# Substitutions in a minibinder against universal stress protein F

The target is universal stress protein F from Rhodobacterales.

Target sequence: MFNTILVPVALDHTETIARKLEVARQLRGPEGRIIAVSVFEGIPTYVAEYAMVKPDRTKMLQEIRRAFDVALTGQEDVERVTLAGKPGVVIATYADEIGADLIVTGASRPGSEGYALGSTASRLARRAPCSVLVVR

Starting binder sequence: GKSYAYLVTPKVDVYALELVENESGHVRISKILLLHKGVDSSEKRRELIEHYMREDDKVAARPARLN

Folding the sequences together gives this model.
């Protein structure tokens, strides 16, 4: 049983979110937390903060929050966190910071198929400070 | 139908979780199988997951259980 479970989610490709959460609930202890993690990527965190004007950042965060609400419809027991940076790096760092004991991740990038791990899952499998569950 | 999710620990123990999907699309963990008992070497975790993902049918035949 796990006490703090991170579930990385791609808010633009939500087909596997419910499956990951159902599996996470079956592994969660009685007082366990499940935290859905979205990562805004493509620009280093310091550049993203500097390059964004205040209105654009506020609108972007509101849009992320709305996308989370849609993606997690019916999942009110799930906490939500948004991180910025390279997904495998920032998820592993966050897991260490909060003492997460499990990360539930998908196997492939959205729109990919096959037997290989995508870049996020691959880095988490190699580098996460805790157990990693790969759900396809 | 049946599918497998793979769990790897920091000590590189590898487990398969057998997932069974019902007609509504909900999934249940029906079995937990120990596939590999590791040593403290996390750099092999990706390699082991990918190895077992290719061979789900062989995983289904193993008799190991999570203690």
């Amino acid at each position: 049983m796990f006490n703090t479970i991170l579930v990385p989610v791609a808010l633009d490709h939500t087909e596997t979110i419910a499956r990951k959460l159902e599996v996470a609930r079956q592994l969660r202890g009685p007082e366990g937390r499940i935290i859905a993690v979205s990562v805004f990527e493509g620009i280093p965190t310091y550049v993203a903060e500097y390059a964004m004007v205040k209105p654009d950042r506020t609108k972007m965060l509101q849009e992320i929050r709305r996308a989370f609400d849609v993606a997690l419809t019916g999942q009110e027991d799930v906490e939500r966190v948004t991180l910025a940076g390279k997904p495998g790096v920032v998820i592993a760092t966050y897991a260490d910071e909060i003492g997460a004991d499990l990360i539930v991740t998908g196997a492939s990038r959205p729109g990919s198929e096959g037997y290989a791990l995508g870049s996020t899952a691959s880095r988490l499998a190699r580098r996460a400070p805790c157990s990693v569950l790969v759900v396809r | 139908g049946k599918s497998y999710a793979y769990l790897v620990t920091p000590k590189v123990d590898v487990y398969a979780l057998e997932l069974v999907e019902n007609e509504s699309g909900h999934v249940r963990i029906s079995k937990i199988l120990l596939l590999h008992k590791g040593v403290d070497s996390s750099e092999k975790r990706r390699e082991l997951i990918e190895h077992y993902m290719r061979e789900d049918d062989k995983v289904a035949a193993r008799p190991a259980r999570l203690n």

All structures and binding outcomes described here are computed predictions, not measurements.

## Arg46Asp

The Arg46Asp form of the binder is predicted to grip the target more tightly. In the binder's helix, Arg46 lies against target Leu117, Ser122 and Arg126, whereas aspartate forms a salt bridge with Arg126. Removing a positive charge beside that arginine plausibly explains the gain. This mutant becomes the template, the best design so far, on which further substitutions are made.

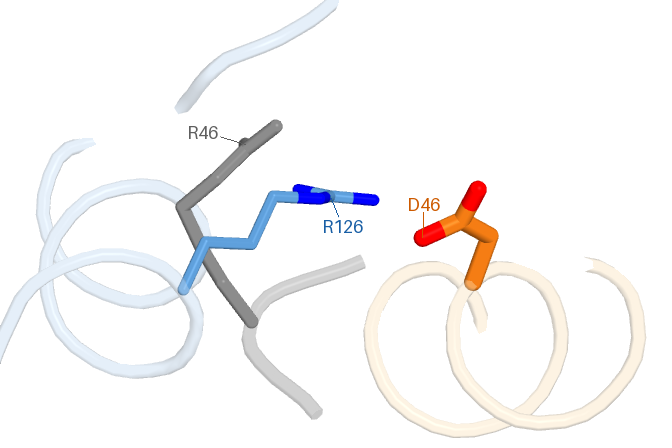
Arg46Asp beside target Arg126, with the old side chain gray, the new one orange and the target blue. Here and below, any dashes link polar atoms that lie close in one sampled model; the text goes by what most predictions agree on, which may be fewer bonds.

## Asp56Glu

Asp56Glu makes little difference to predicted binding. Asp56, further along the helix, hydrogen-bonds through its backbone to target Arg136, while the longer glutamate rests against the same residue. Both charge and partner are preserved, and the template stays as it is.

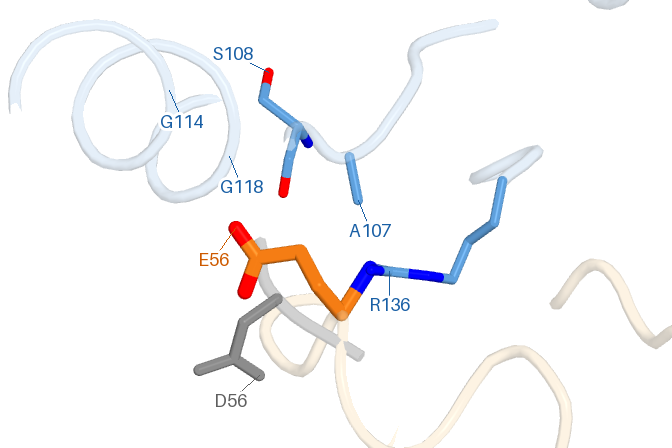
Asp56Glu with target Ala107, Ser108, Gly114, Gly118 and Arg136.

## Met53Glu

The Met53Glu mutant shows a loss of predicted affinity. Met53 reaches from the helix to target Ala121, Ser122, Ala125 and Val134. Glutamate keeps only Ser122, to which it hydrogen-bonds. Placing a charge on this largely nonpolar patch probably costs more than the new bond and the contacts gained elsewhere return. Met53 is retained.

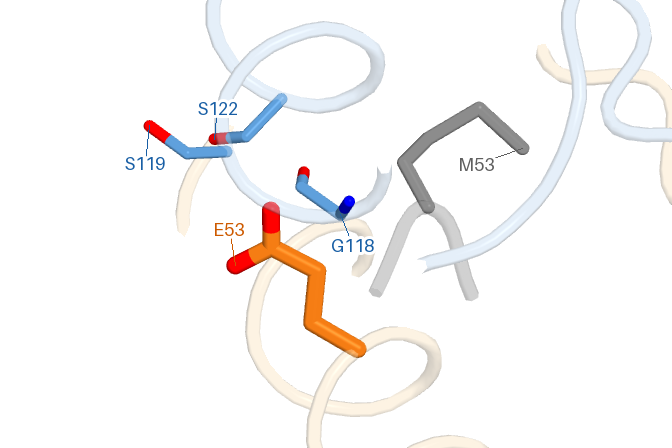
Met53Glu with target Gly118, Ser119 and Ser122.

## Tyr52Trp

With Tyr52Trp, the binder is expected to bind more avidly. Tyr52 in the helix only grazes target Arg136, and tryptophan makes no lasting target contact, so direct contacts do not explain the gain. The effect may be indirect: new hydrogen bonds join the backbone of binder Tyr4 to target Arg136, and binder Arg45 to the backbone of target Ala125, although binder Lys44 also approaches the like-charged target Arg126. Trp52 joins Asp46 in the template.

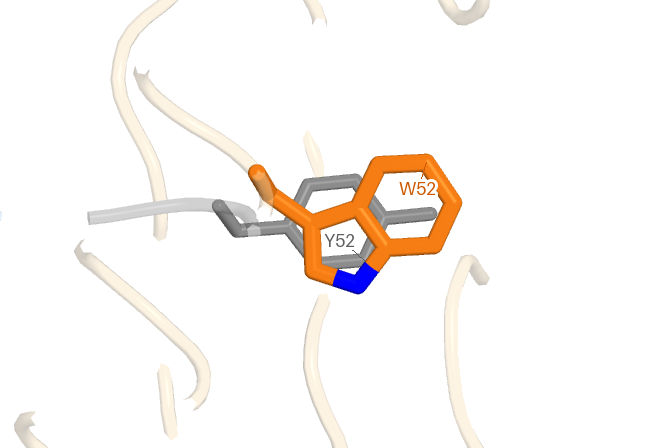
Tyr52Trp, with no target residue near enough to be drawn.

## Arg45Pro

Under Arg45Pro, predicted affinity holds steady. Arg45, at the start of the helix, touches target Ala125 and hydrogen-bonds to the target backbone at Ala125, Ala128 and Cys130. Proline gives up these bonds and sits against target Ala125 and Arg126. It often suits the first turn of a helix, which may offset the loss. The template keeps Arg45.

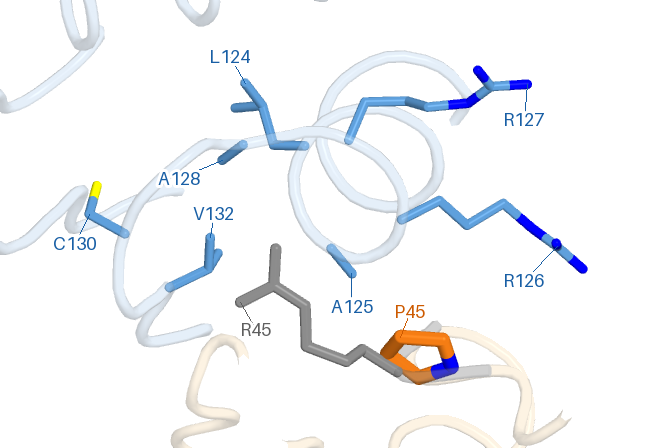
Arg45Pro with target Leu124 through Ala128, Cys130 and Val132.

## Leu7Tyr

Against the template, Leu7Tyr loses heavily on predicted affinity. Leu7 contacts target Leu133 from the binder's first strand, which pairs with a target strand. Tyrosine keeps that contact, reaches target Phe2, Leu102 and Ser131, and hydrogen-bonds to Ser131. These added contacts do not account for the loss, though the larger, more polar ring may fit poorly beside the paired strands. Leu7 stays.

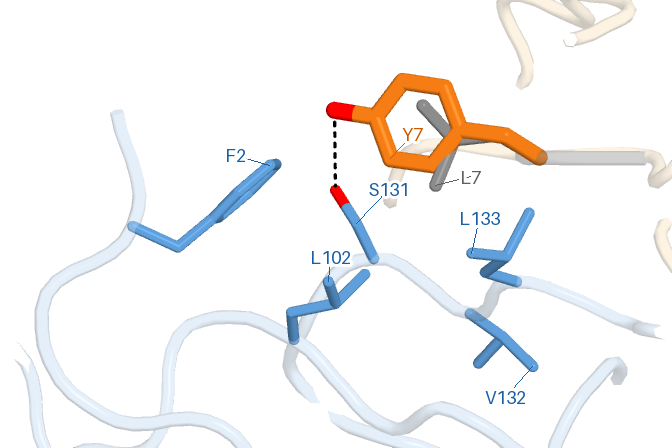
Leu7Tyr with target Phe2, Leu102 and Ser131 through Leu133.

## Ala5Met

The Ala5Met form is predicted to hold the target far less tightly. Ala5, also in the first strand, nestles against target Leu133 and Val135. With methionine, the binder cannot be placed reliably on the target, so its new contacts are unknown. A likely reading is that this site lacks room for a long side chain. The substitution is dropped.

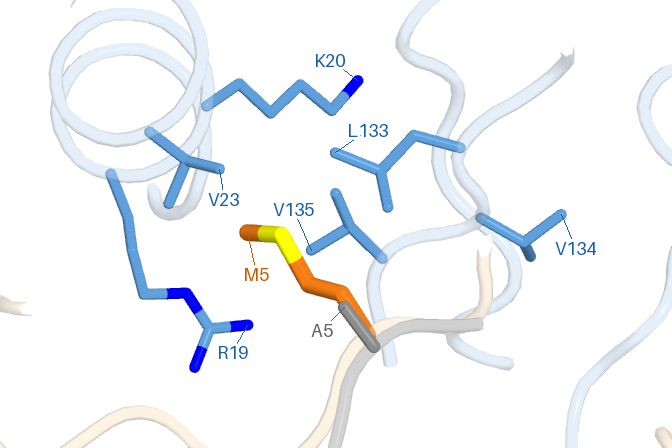
Ala5Met with target Arg19, Lys20, Val23 and Leu133 through Val135.

## Arg45Tyr

Arg45Tyr hurts predicted binding severely. Tyrosine hydrogen-bonds to the target backbone at Ala125, Arg126 and Arg127, where arginine reaches Ala125, Ala128 and Cys130. Binder Tyr4 also loses its bond to target Arg136. Since proline is tolerated without arginine's bonds, the bulky ring is a likelier cause than the loss of those bonds. The template is unchanged.

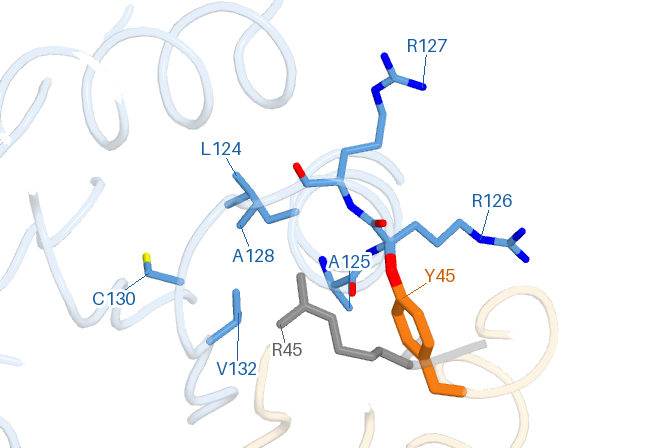
Arg45Tyr with target Leu124 through Ala128, Cys130 and Val132.

## Ile29Phe/Glu50Trp

The Ile29Phe/Glu50Trp mutant registers a loss in modelled affinity. In the binder's third strand, Phe29 keeps isoleucine's contacts with target Gln26 and Leu27 and adds Val23, but loses the backbone hydrogen bond to Gln26. In the helix, Glu50 touches target Ala116 and Leu117 and bonds to the Leu117 backbone, whereas Trp50 simply lies against target Tyr115 and Ala116. Trading hydrogen bonds for bulk may be costly, but neither substitution can be blamed alone. Neither is kept.

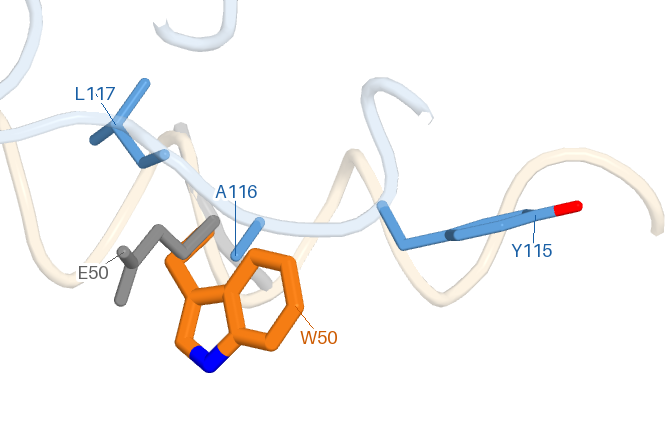
Glu50Trp with target Tyr115, Ala116 and Leu117.

## Asp56Glu/Pro63Met

With Asp56Glu/Pro63Met, the binder is predicted to engage the target more avidly. Here either acid at position 56 forms a salt bridge with target Arg136, and neither residue at position 63 stays in touch with the target, so the contacts leave the gain unexplained. Replacing proline may steady the helix, but Pro63Met is not tested alone, and the neutral result for Asp56Glu comes from an earlier template. Both substitutions are carried forward.

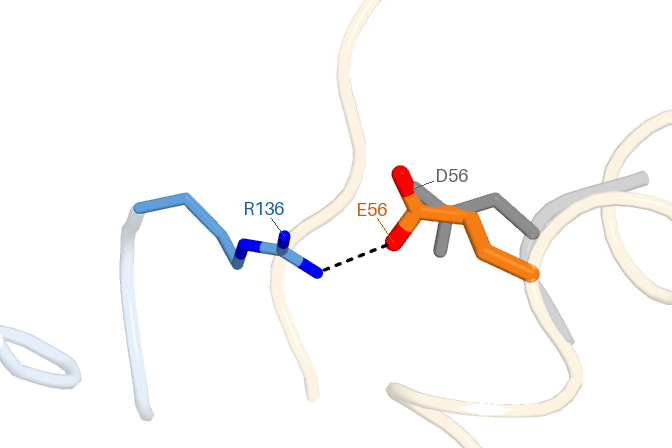
Asp56Glu beside target Arg136.

## Arg45Phe

Under Arg45Phe, computed affinity goes down. Phenylalanine leans on target Ala125 and Val132 but cannot make arginine's hydrogen bonds to the target backbone. Neighboring binder residues Lys44 and Asp46 also lose their packing against target Arg126 and Ser122, respectively. As with tyrosine, an aromatic ring seems ill suited to this site, and Arg45 remains.

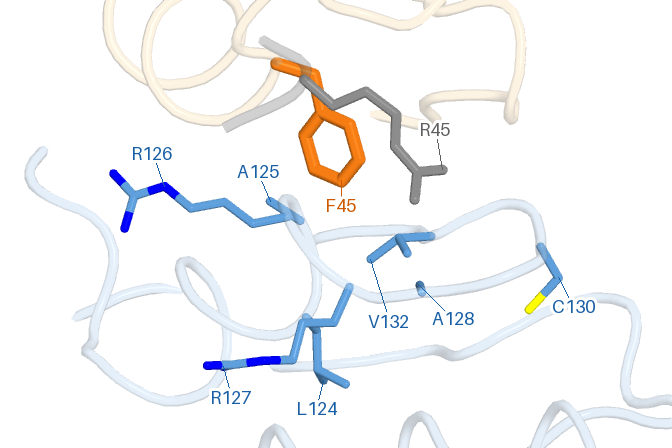
Arg45Phe with target Leu124 through Ala128, Cys130 and Val132.

## Lys44Arg

Against the template, Lys44Arg ties on predicted affinity. From the loop before the binder's helix, either side chain touches target Arg126 and holds a positive charge near it, so any repulsion presumably persists. The salt bridge from binder Glu47 to that arginine disappears without evident cost. The template keeps Lys44.

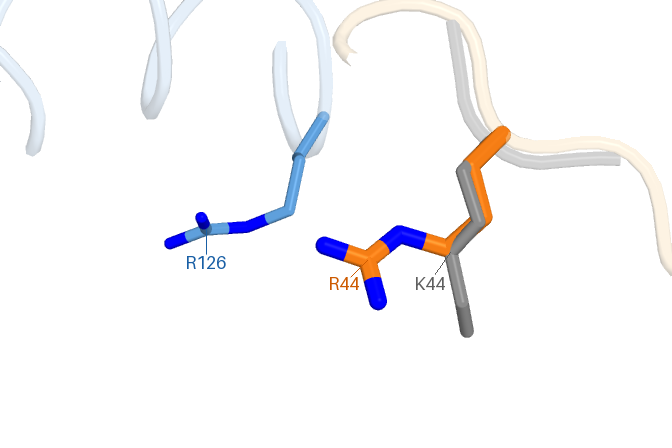
Lys44Arg beside target Arg126.

## Glu47Tyr

The Glu47Tyr form is modelled to grip the target about as tightly as the template. Glu47 in the helix forms a salt bridge with target Arg126, while tyrosine finds no consistent partner on the target. The bridge appears dispensable, perhaps because binder Asp46 already pairs with the same arginine. The substitution is not adopted.

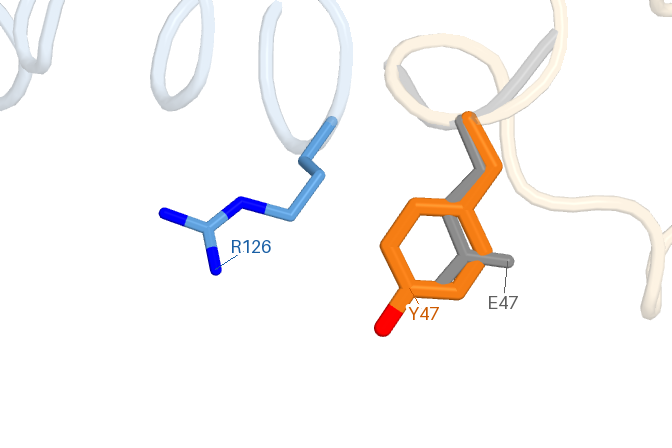
Glu47Tyr beside target Arg126.

## His26Tyr

His26Tyr leaves predicted binding essentially unchanged. His26, in the third strand, both touches and hydrogen-bonds to target Glu22. Tyrosine keeps the contact without the bond, suggesting that either ring serves and the bond adds little. His26 stays in the template.

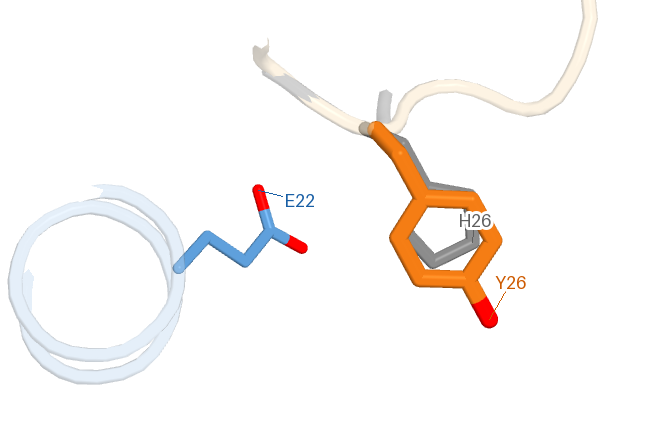
His26Tyr beside target Glu22.

## Asp46Phe

The Asp46Phe mutant is on a par with the template in predicted affinity. Aspartate's hydrogen bond to target Ser122 and salt bridge with target Arg126 give way to a ring lying against both residues and target Leu117. Binder Lys44 and Glu47 also disengage from Arg126. Packing may compensate for the polar interactions, and the tie suggests that escaping arginine's positive charge matters more here than having a negative one. Asp46 is retained.

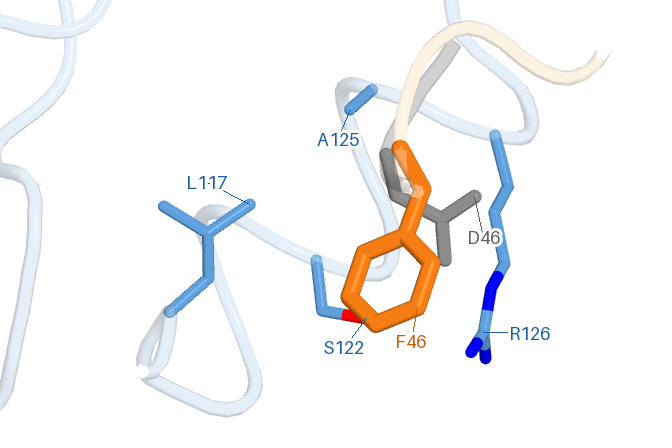
Asp46Phe with target Leu117, Ser122, Ala125 and Arg126.

## Ala5Ser

With Ala5Ser, the binder is expected to bind much as before. Serine exchanges alanine's contacts with target Leu133 and Val135 for a hydrogen bond to the backbone of target Arg136. Taken with methionine, this suggests that size matters more than polarity at this strand position. The template keeps Ala5.

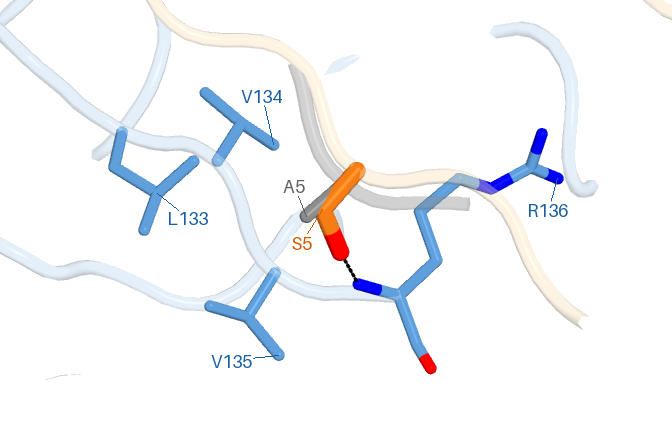
Ala5Ser with target Leu133 through Arg136.

## Arg46Asp/Tyr52Trp/Asp56Glu/Pro63Met

The best design overall carries Arg46Asp/Tyr52Trp/Asp56Glu/Pro63Met. It is predicted to bind far better than the starting binder, and its interface is modelled with confidence.

Final binder sequence: GKSYAYLVTPKVDVYALELVENESGHVRISKILLLHKGVDSSEKRDELIEHWMREEDKVAARMARLN

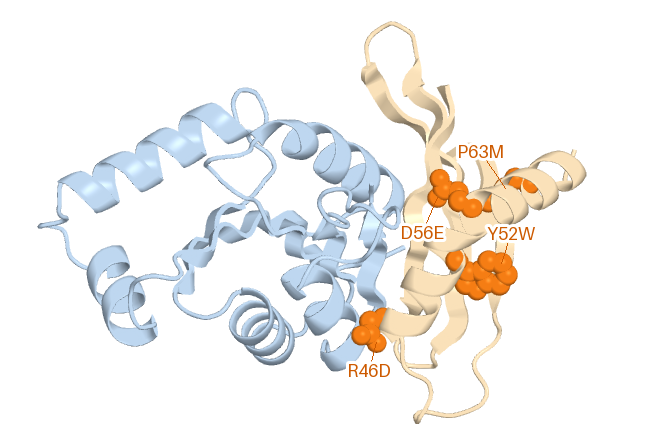
The final complex, with the target pale blue, the binder pale orange and side chains that differ from the start as orange spheres.

The predictions favor a binder whose first strand pairs with the target, joining the backbones of binder Tyr6 and Val8 to target Val134 and Val132. This strand needs a small residue at position 5, alanine or serine, and strongly prefers leucine to tyrosine at position 7. Alongside it, binder Leu17, Leu19 and Ile29 cover a nonpolar surface formed by target Val23, Leu27 and Leu133, while binder Glu21 pairs with target Arg19.

In the binder's helix, the predictions favor aspartate or phenylalanine at position 46, arginine or proline at 45, and the nonpolar methionine at 53. Binder Glu50 bonds to the backbone of target Leu117, and an acid at 56 meets target Arg136. Trp52 and the Glu56/Met63 pair also improve the binder's predicted affinity, for unclear reasons, while positions 26, 44 and 47 tolerate the substitutions tried. The changes to avoid are added bulk at binder positions 5 and 7, an aromatic ring at 45, arginine at 46, glutamate at 53, and the combination of Phe29 with Trp50.